The target is the flagellar protein FlgN from Gammaproteobacteria.

Target sequence: MPDQITANTAKEIEILFVEGISLSSKLEFTLDNERQALENQDRHRLETLSELKSNQLDLLSSNDHQLIDMLTKSGIPKEVNGIDTLISLTPLKQQTELFKLWDNHKVKLKACKEKNIINGRIIERSRSVVDHLLNIINSGGPPQASLYEASGKSNPQEGSRTIAKA

Starting minibinder sequence: MTIEEARAEAQRLAREFKELAENPPDDDEEFWRIYRRLKAELLRVLRSLSEAAREATDKKTKVMIQIVVHDLEEAAGWYFQAIRERLRRQ

Computed backbone of the complex, before any changes:
Amino acid sequence: MPDQITANTAKEIEILFVEGISLSSKLEFTLDNERQALENQDRHRLETLSELKSNQLDLLSSNDHQLIDMLTKSGIPKEVNGIDTLISLTPLKQQTELFKLWDNHKVKLKACKEKNIINGRIIERSRSVVDHLLNIINSGGPPQASLYEASGKSNPQEGSRTIAKA
Amino acid sequence: MTIEEARAEAQRLAREFKELAENPPDDDEEFWRIYRRLKAELLRVLRSLSEAAREATDKKTKVMIQIVVHDLEEAAGWYFQAIRERLRRQ
Repeated sequence: MPDQITANTAKEIEILFVEGISLSSKLEFTLDNERQALENQDRHRLETLSELKSNQLDLLSSNDHQLIDMLTKSGIPKEVNGIDTLISLTPLKQQTELFKLWDNHKVKLKACKEKNIINGRIIERSRSVVDHLLNIINSGGPPQASLYEASGKSNPQEGSRTIAKA
Repeated sequence: MTIEEARAEAQRLAREFKELAENPPDDDEEFWRIYRRLKAELLRVLRSLSEAAREATDKKTKVMIQIVVHDLEEAAGWYFQAIRERLRRQ
């Protein structure tokens, strides 16, 4: 049988969750700024944000390691629902708040992961854009009404084009 | 060419194609001579950046390439604008 978690240890878990939510909220804001800097070609700001993002990720990693250490100290296997198991061993009066904090933390982490994936895709699409420009300029073909089709940003025939004024 | 050089060239080409679109020479031979020269220069920059993009392995370089690509998109926009305006006058 896993050991019960003391109220003091449950308070430590609460502090780690609150800290984790704060860190992931700050990271989410940094990722939003990175997106804007990519869209605005702001090299200096991107370099500053890269350093800040790295520091924020280090702090999140430290927070995660402390949570994992609590699993180990409590004899809970490091598996997918280990944190849920950890919370279920805390005093009943603390469990509801701990589950709410853990859910909020997971939501924030998911948002950070999704935004980081999007920013990475923006960076990786540059090769495709270069090849497309090479093709349309080399062919000498007439410009289309819509030069680019991006999923969520499709601009069919409307004046969504700085290039369409060409 | 280096990525820094490619960025400088992309920004110059955007300015020169914009000038060609907004204040073209009246003489057709002069217009097409300038246009063909700038097109060749734009293609040279695009080819150089395409090679750099295929070879890039680090995030800092990839971010720099993305910045140059946006400048090249602006230059290409003015490239198409210049030809569109000239053909409209015919």

All structures and binding effects described here are computed predictions, not measurements.

## Candidate 1: His70Met

Following His70Met, in the binder's third helix, the complex shows greatly improved predicted binding. The histidine touches only the target's Gln41, forming a hydrogen bond with it. Methionine gives up that bond but lies against the target's Leu38, Gln41, Arg43 and Leu46. A flexible, nonpolar chain probably suits this partly hydrophobic patch better than a polar ring. This design becomes the incumbent.

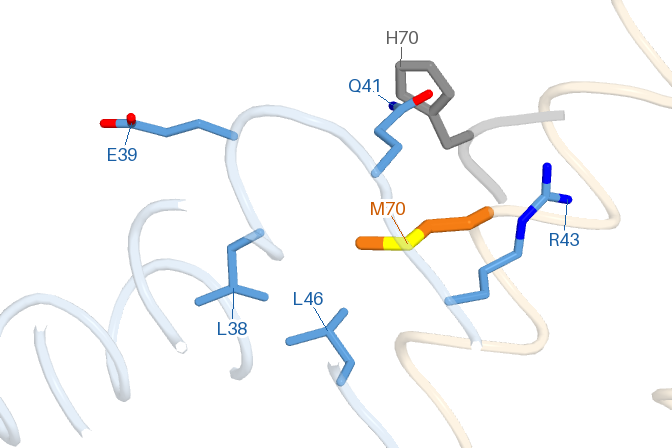
His70Met near the target's Leu38, Gln41, Arg43 and Leu46, with the old side chain gray, the new one orange and target residues blue. Dashes in these pictures mark polar contacts in a single prediction; the discussion ignores those that don't recur across predictions.

## Candidate 2: Arg47Phe and Ile67Pro

Together, Arg47Phe and Ile67Pro severely compromise predicted affinity. In the incumbent, Arg47 on the second helix rests on the target's Leu134, and Ile67 on the third meets the target's Arg43, Leu46 and Glu47. The candidate cannot be placed reliably, so its contacts are unknown. Proline, which disrupts helices, is the natural suspect, but neither replacement is tested alone.

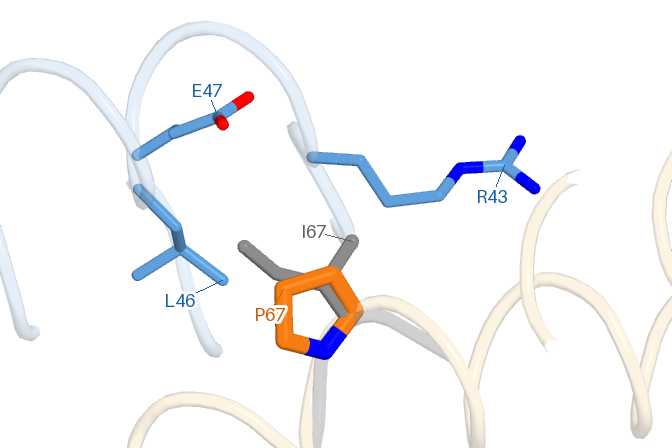
Ile67Pro, overlaid on the incumbent's pose, beside the target's Arg43, Leu46 and Glu47.

## Candidate 3: Asp71Trp

Asp71Trp probably leaves the binder holding the target less tightly. On the third helix, Asp71 forms a salt bridge with the target's Arg43. Tryptophan still touches that arginine but cannot pair with its charge, and the binder's Met64 loses contact with the target's Glu47. Bulk seems a poor substitute for charge here.

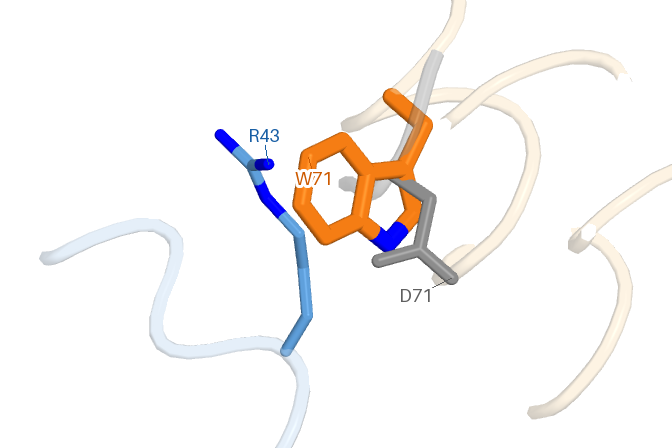
Asp71Trp beside the target's Arg43.

## Candidate 4: Met64Asp

What Met64Asp does to predicted binding is weaken it. This third-helix methionine lies against the target's Glu47, whereas the shorter aspartate finds no lasting partner and may be repelled by the glutamate. The salt bridge from the binder's Lys60 to the target's Glu51 also disappears.

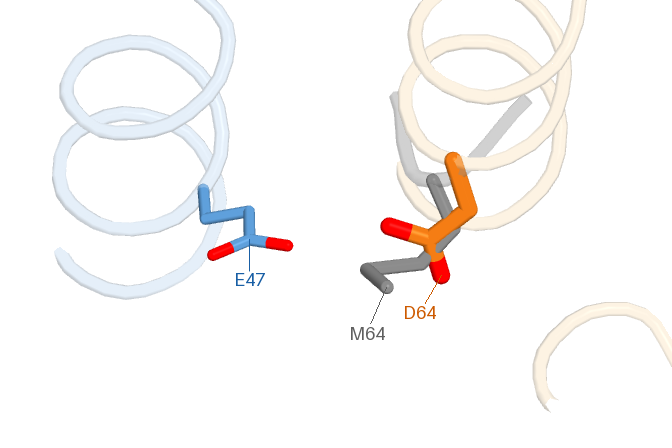
Met64Asp beside the target's Glu47.

## Candidate 5: Leu43Ala

Once Leu43Ala is made, the binder is expected to grip more loosely than the incumbent. From the second helix, Leu43 presses against the target's Ile137; alanine only grazes the target's Leu134, Ile137 and Asn138. A lone methyl group is probably too small to cover this hydrophobic surface.

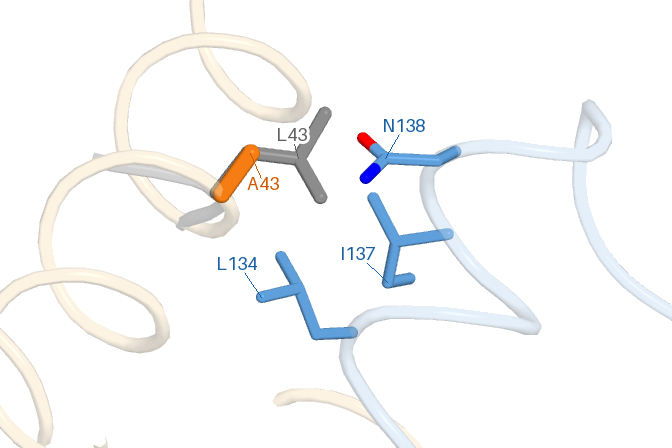
Leu43Ala near the target's Leu134, Ile137 and Asn138.

## Candidate 6: Leu42Tyr and Leu43Asp

Following Leu42Tyr and Leu43Asp, the complex shows badly impaired predicted binding. Both second-helix leucines rest on the target's Ile137, and without them no dependable binding arrangement emerges. Burying an aspartate is costly, and tyrosine may be too large, but their effects cannot be separated.

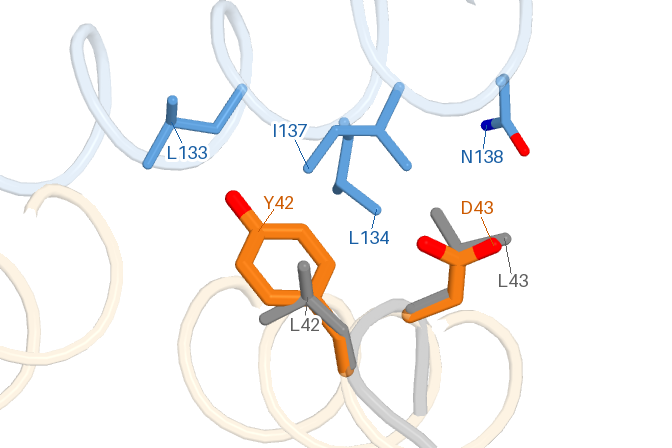
Leu42Tyr and Leu43Asp, overlaid on the incumbent's pose, near the target's Leu133, Leu134, Ile137 and Asn138.

## Candidate 7: Gln66Ala

The Gln66Ala replacement boosts predicted affinity. Gln66, on the third helix, leans on the target's Ile123, while alanine just brushes the target's Ile123 and Ser126. The binder's Phe80 gains contact with the target's Gly141, but other contacts vanish, including that of the binder's Met70 with the target's Leu38. These changes do not explain the gain. Alanine may stabilize the helix or relieve crowding by a polar side chain. This is the new incumbent, carrying His70Met and Gln66Ala.

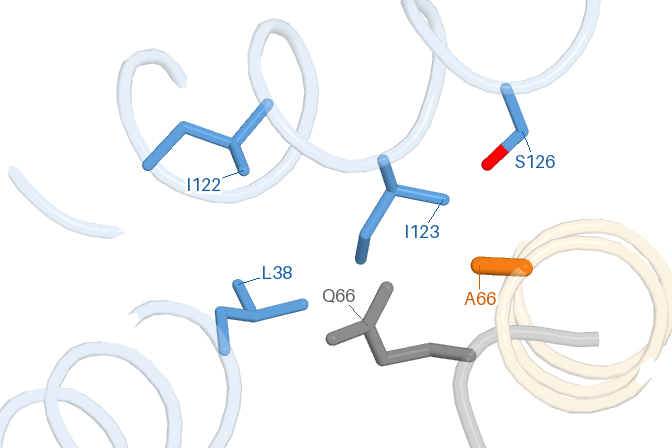
Gln66Ala near the target's Leu38, Ile122, Ile123 and Ser126.

## Candidate 8: Tyr79Trp and Gln81Glu

Tyr79Trp and Gln81Glu, both in the third helix, probably leave the binder holding on about as tightly. Tyrosine contacts the target's Ile137, and tryptophan reaches the target's Ile136 too. However, the binder shifts, and its Phe80 loses the target's Ile136 and Gly141, so one ring may simply take over from another. Neither residue at binder position 81 makes a lasting contact. The incumbent stays.

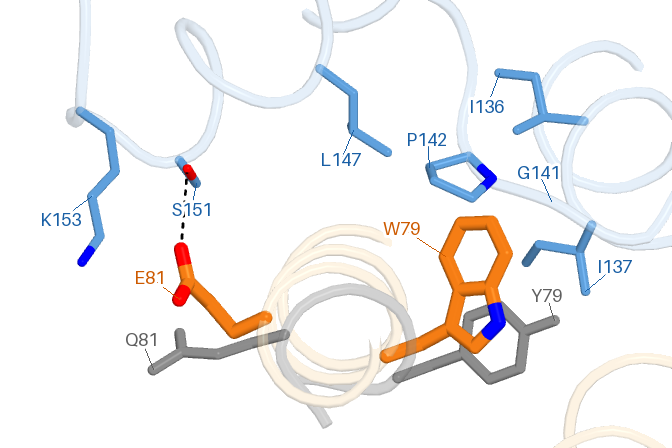
Tyr79Trp and Gln81Glu, with the target's Ile136, Ile137, Gly141 and Pro142.

## Candidate 9: Trp78Tyr

What Trp78Tyr does to predicted binding is leave it essentially as is. Neither ring at this third-helix position steadily touches the target, which probably explains the tolerance. The binder moves, its Lys39 gaining a hydrogen bond to the backbone of the target's Gly140 and its Phe80 leaving the target's Gly141. Trp78 is retained.

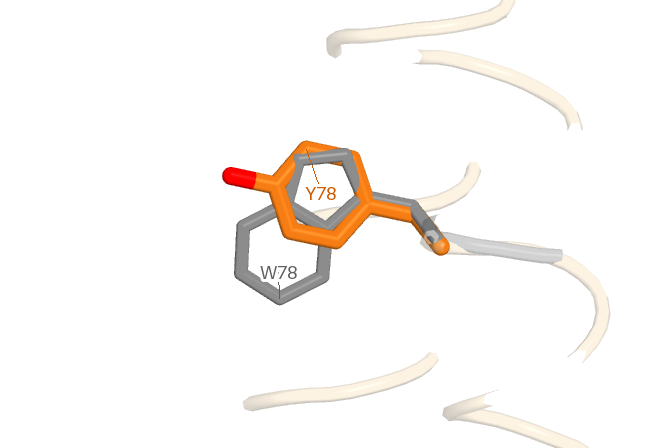
Trp78Tyr, with the incumbent overlaid on the new pose and no target residue close enough to draw.

## Candidate 10: Arg7Phe

Once Arg7Phe is made, the modelled grip is far looser than the incumbent's. Arg7 reaches from the first helix to form a salt bridge with the target's Glu47. Phenylalanine instead lies against the target's Arg43, and the binder shifts, losing the bridge from its Lys60 to the target's Glu51 and the contact of its Met70 with the target's Arg43. The arginine may therefore help position the whole binder.

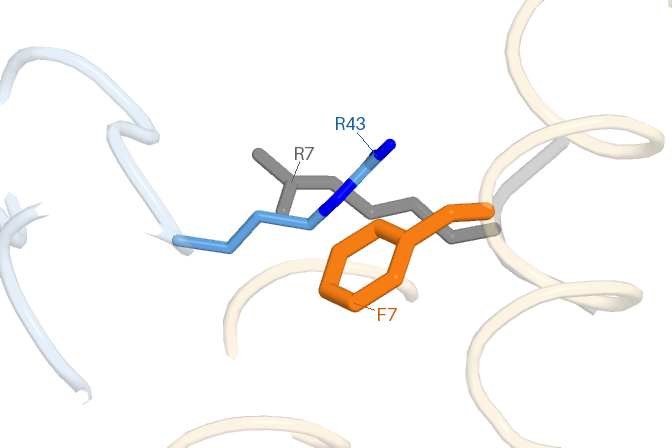
Arg7Phe near the target's Arg43, with the incumbent overlaid on the new pose.

## Candidate 11: Ala53Lys and Arg84Lys

Following Ala53Lys and Arg84Lys, predicted binding is about unchanged. Ala53, on the second helix, touches the target's Arg127. Lysine keeps that contact and adds a backbone hydrogen bond there, packing against the target's Val130 and a salt bridge to the target's Asp131. Position 84, on the third helix, has no steady partner either way. The gains may be offset because the binder's Lys62 now sits near the target's like-charged Arg127. Neither replacement is kept.

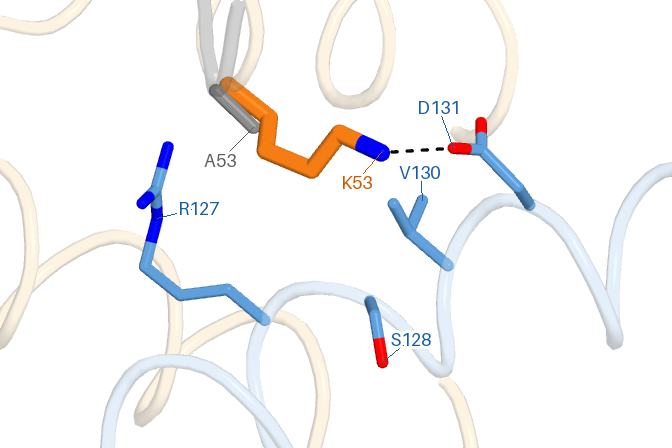
Ala53Lys near the target's Arg127, Val130 and Asp131.

## Candidate 12: Asp71His

The Asp71His replacement compromises predicted affinity. Histidine touches and hydrogen-bonds to the target's Arg43, but aspartate's salt bridge is gone, as is the contact of the binder's Met64 with the target's Glu47. A neutral partner apparently serves this arginine less well than a negative one.

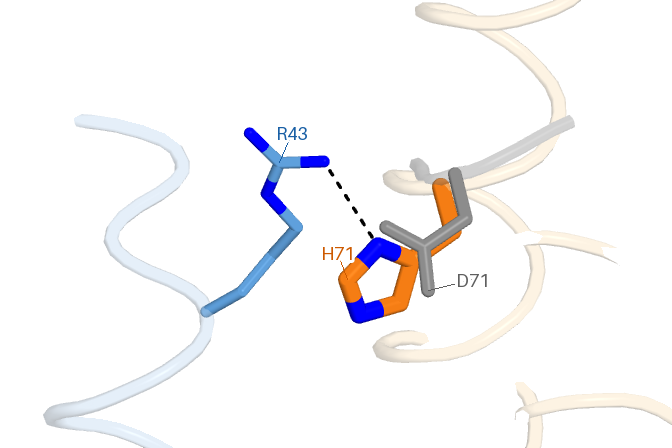
Asp71His beside the target's Arg43.

## Candidate 13: Lys62Tyr and Asp71Glu

Lys62Tyr and Asp71Glu, both in the third helix, probably leave the binder holding on less tightly. Lys62 forms a salt bridge with the target's Glu124, whereas tyrosine only skims the target's Ile123. Glutamate at binder position 71 preserves the bridge to the target's Arg43. Losing the lysine is thus the likelier cause, though the binder also shifts and the longer acid may contribute.

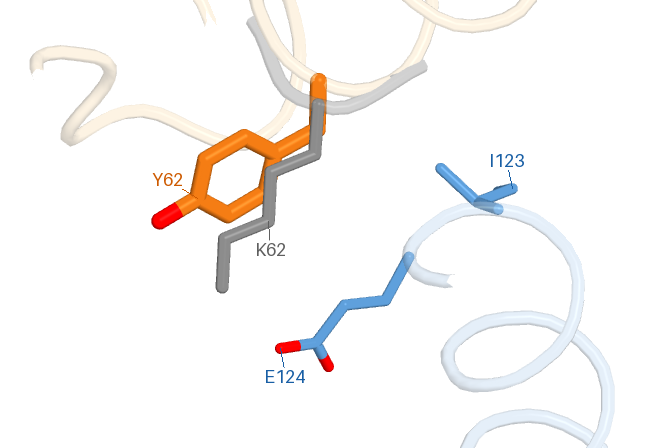
Lys62Tyr near the target's Ile123 and Glu124.

## Candidate 14: Asp71Trp

What Asp71Trp does to predicted binding, now with Ala66 in the binder, is again weaken it. The ring lies against the target's Arg43 in place of the salt bridge, and the binder shifts, its Met64 once more leaving the target's Glu47. The same result in two backgrounds supports a need for negative charge here.

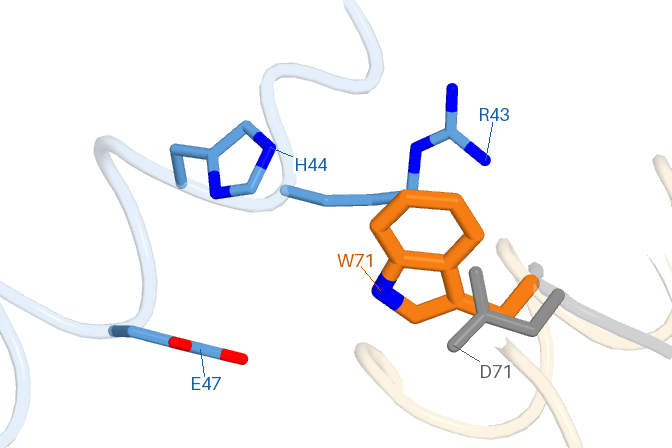
Asp71Trp near the target's Arg43, His44 and Glu47.

## Candidate 15: Lys60Leu and Glu74Arg

Once Lys60Leu and Glu74Arg are made, the binder is expected to grip far more loosely than the incumbent. On the third helix, Lys60 pairs with the target's Glu51 and Glu74 with the target's Arg43. Both salt bridges disappear: leucine rests on the target's Glu47, and arginine scarcely reaches the target's Gln41. The binder moves, and its Met70 loses the target's Arg43 and Leu46. Repulsion between the new arginine and the target's Arg43 is plausible, but either replacement could be responsible.

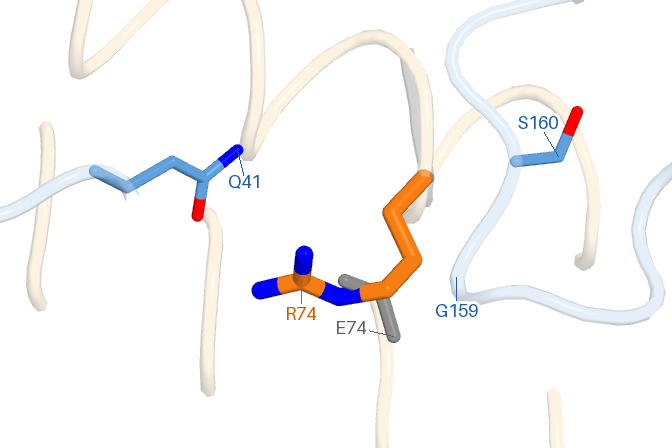
Glu74Arg near the target's Gln41, Gly159 and Ser160, with the incumbent overlaid on the new pose.

## Candidate 16: Phe17Leu and Lys59Gln

Following Phe17Leu and Lys59Gln, the complex shows improved predicted binding. Position 17, on the first helix, makes no lasting target contact with either side chain. On the third helix, Lys59 grazes the target's Asn116, while glutamine grazes the target's Lys53 and Ile123, and the binder shifts. Such light contacts do not account for the result. Removing a positive charge near the target's Lys53 may help, as may repacking within the binder. Both replacements are kept.

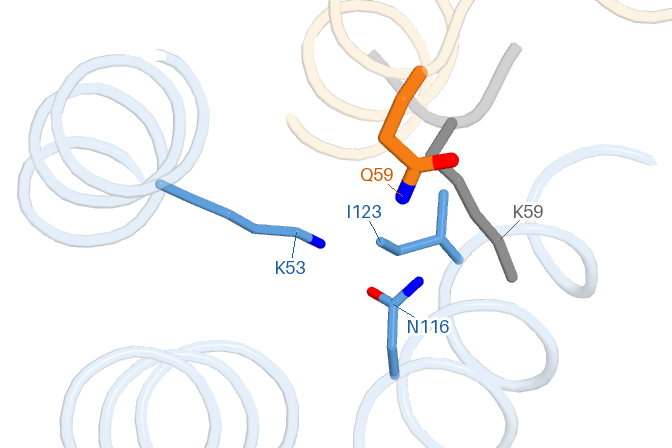
Lys59Gln near the target's Lys53, Asn116 and Ile123.

## What the predictions favor

The best design carries Phe17Leu, Lys59Gln, Gln66Ala and His70Met, and is predicted to bind far better than the starting one.

Final sequence: MTIEEARAEAQRLARELKELAENPPDDDEEFWRIYRRLKAELLRVLRSLSEAAREATDQKTKVMIAIVVMDLEEAAGWYFQAIRERLRRQ

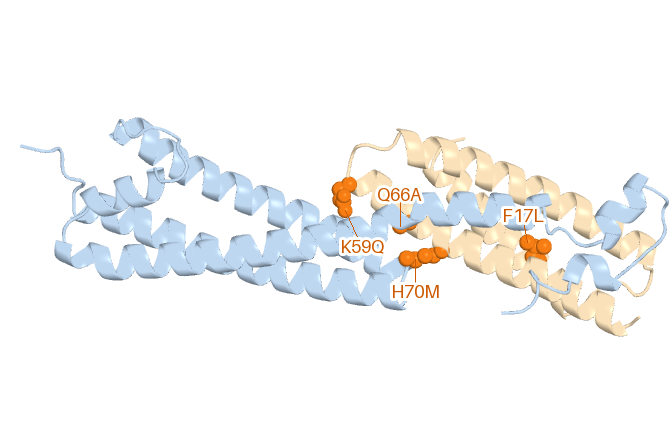
The final complex, with the target pale blue, the binder pale orange and the side chains that differ from the start as orange spheres.

The predictions favor hydrophobic cover for the target's helical stretch from Val129 to Ile137, supplied by the binder's Leu42, Leu43, Leu46, Leu49, Val69, Tyr79 and Phe80. Of these, only Leu43 is tested alone, and shrinking it is unfavorable. Around the target's Arg43, Leu46 and Glu47, they favor nonpolar chains such as the binder's Met70 and Met64, with Ile67 between them. Binder position 66 does better with alanine than glutamine.

They also favor matched charges, most clearly the binder's Arg7 against the target's Glu47 and the binder's Asp71 against the target's Arg43. Evidence from paired replacements suggests keeping the binder's Lys60, Lys62 and Glu74, opposite the target's Glu51, Glu124 and Arg43 respectively. The changes to avoid are trading these salt bridges for uncharged bulk, putting acids at the binder's hydrophobic contact positions and, probably, placing proline within an interface helix.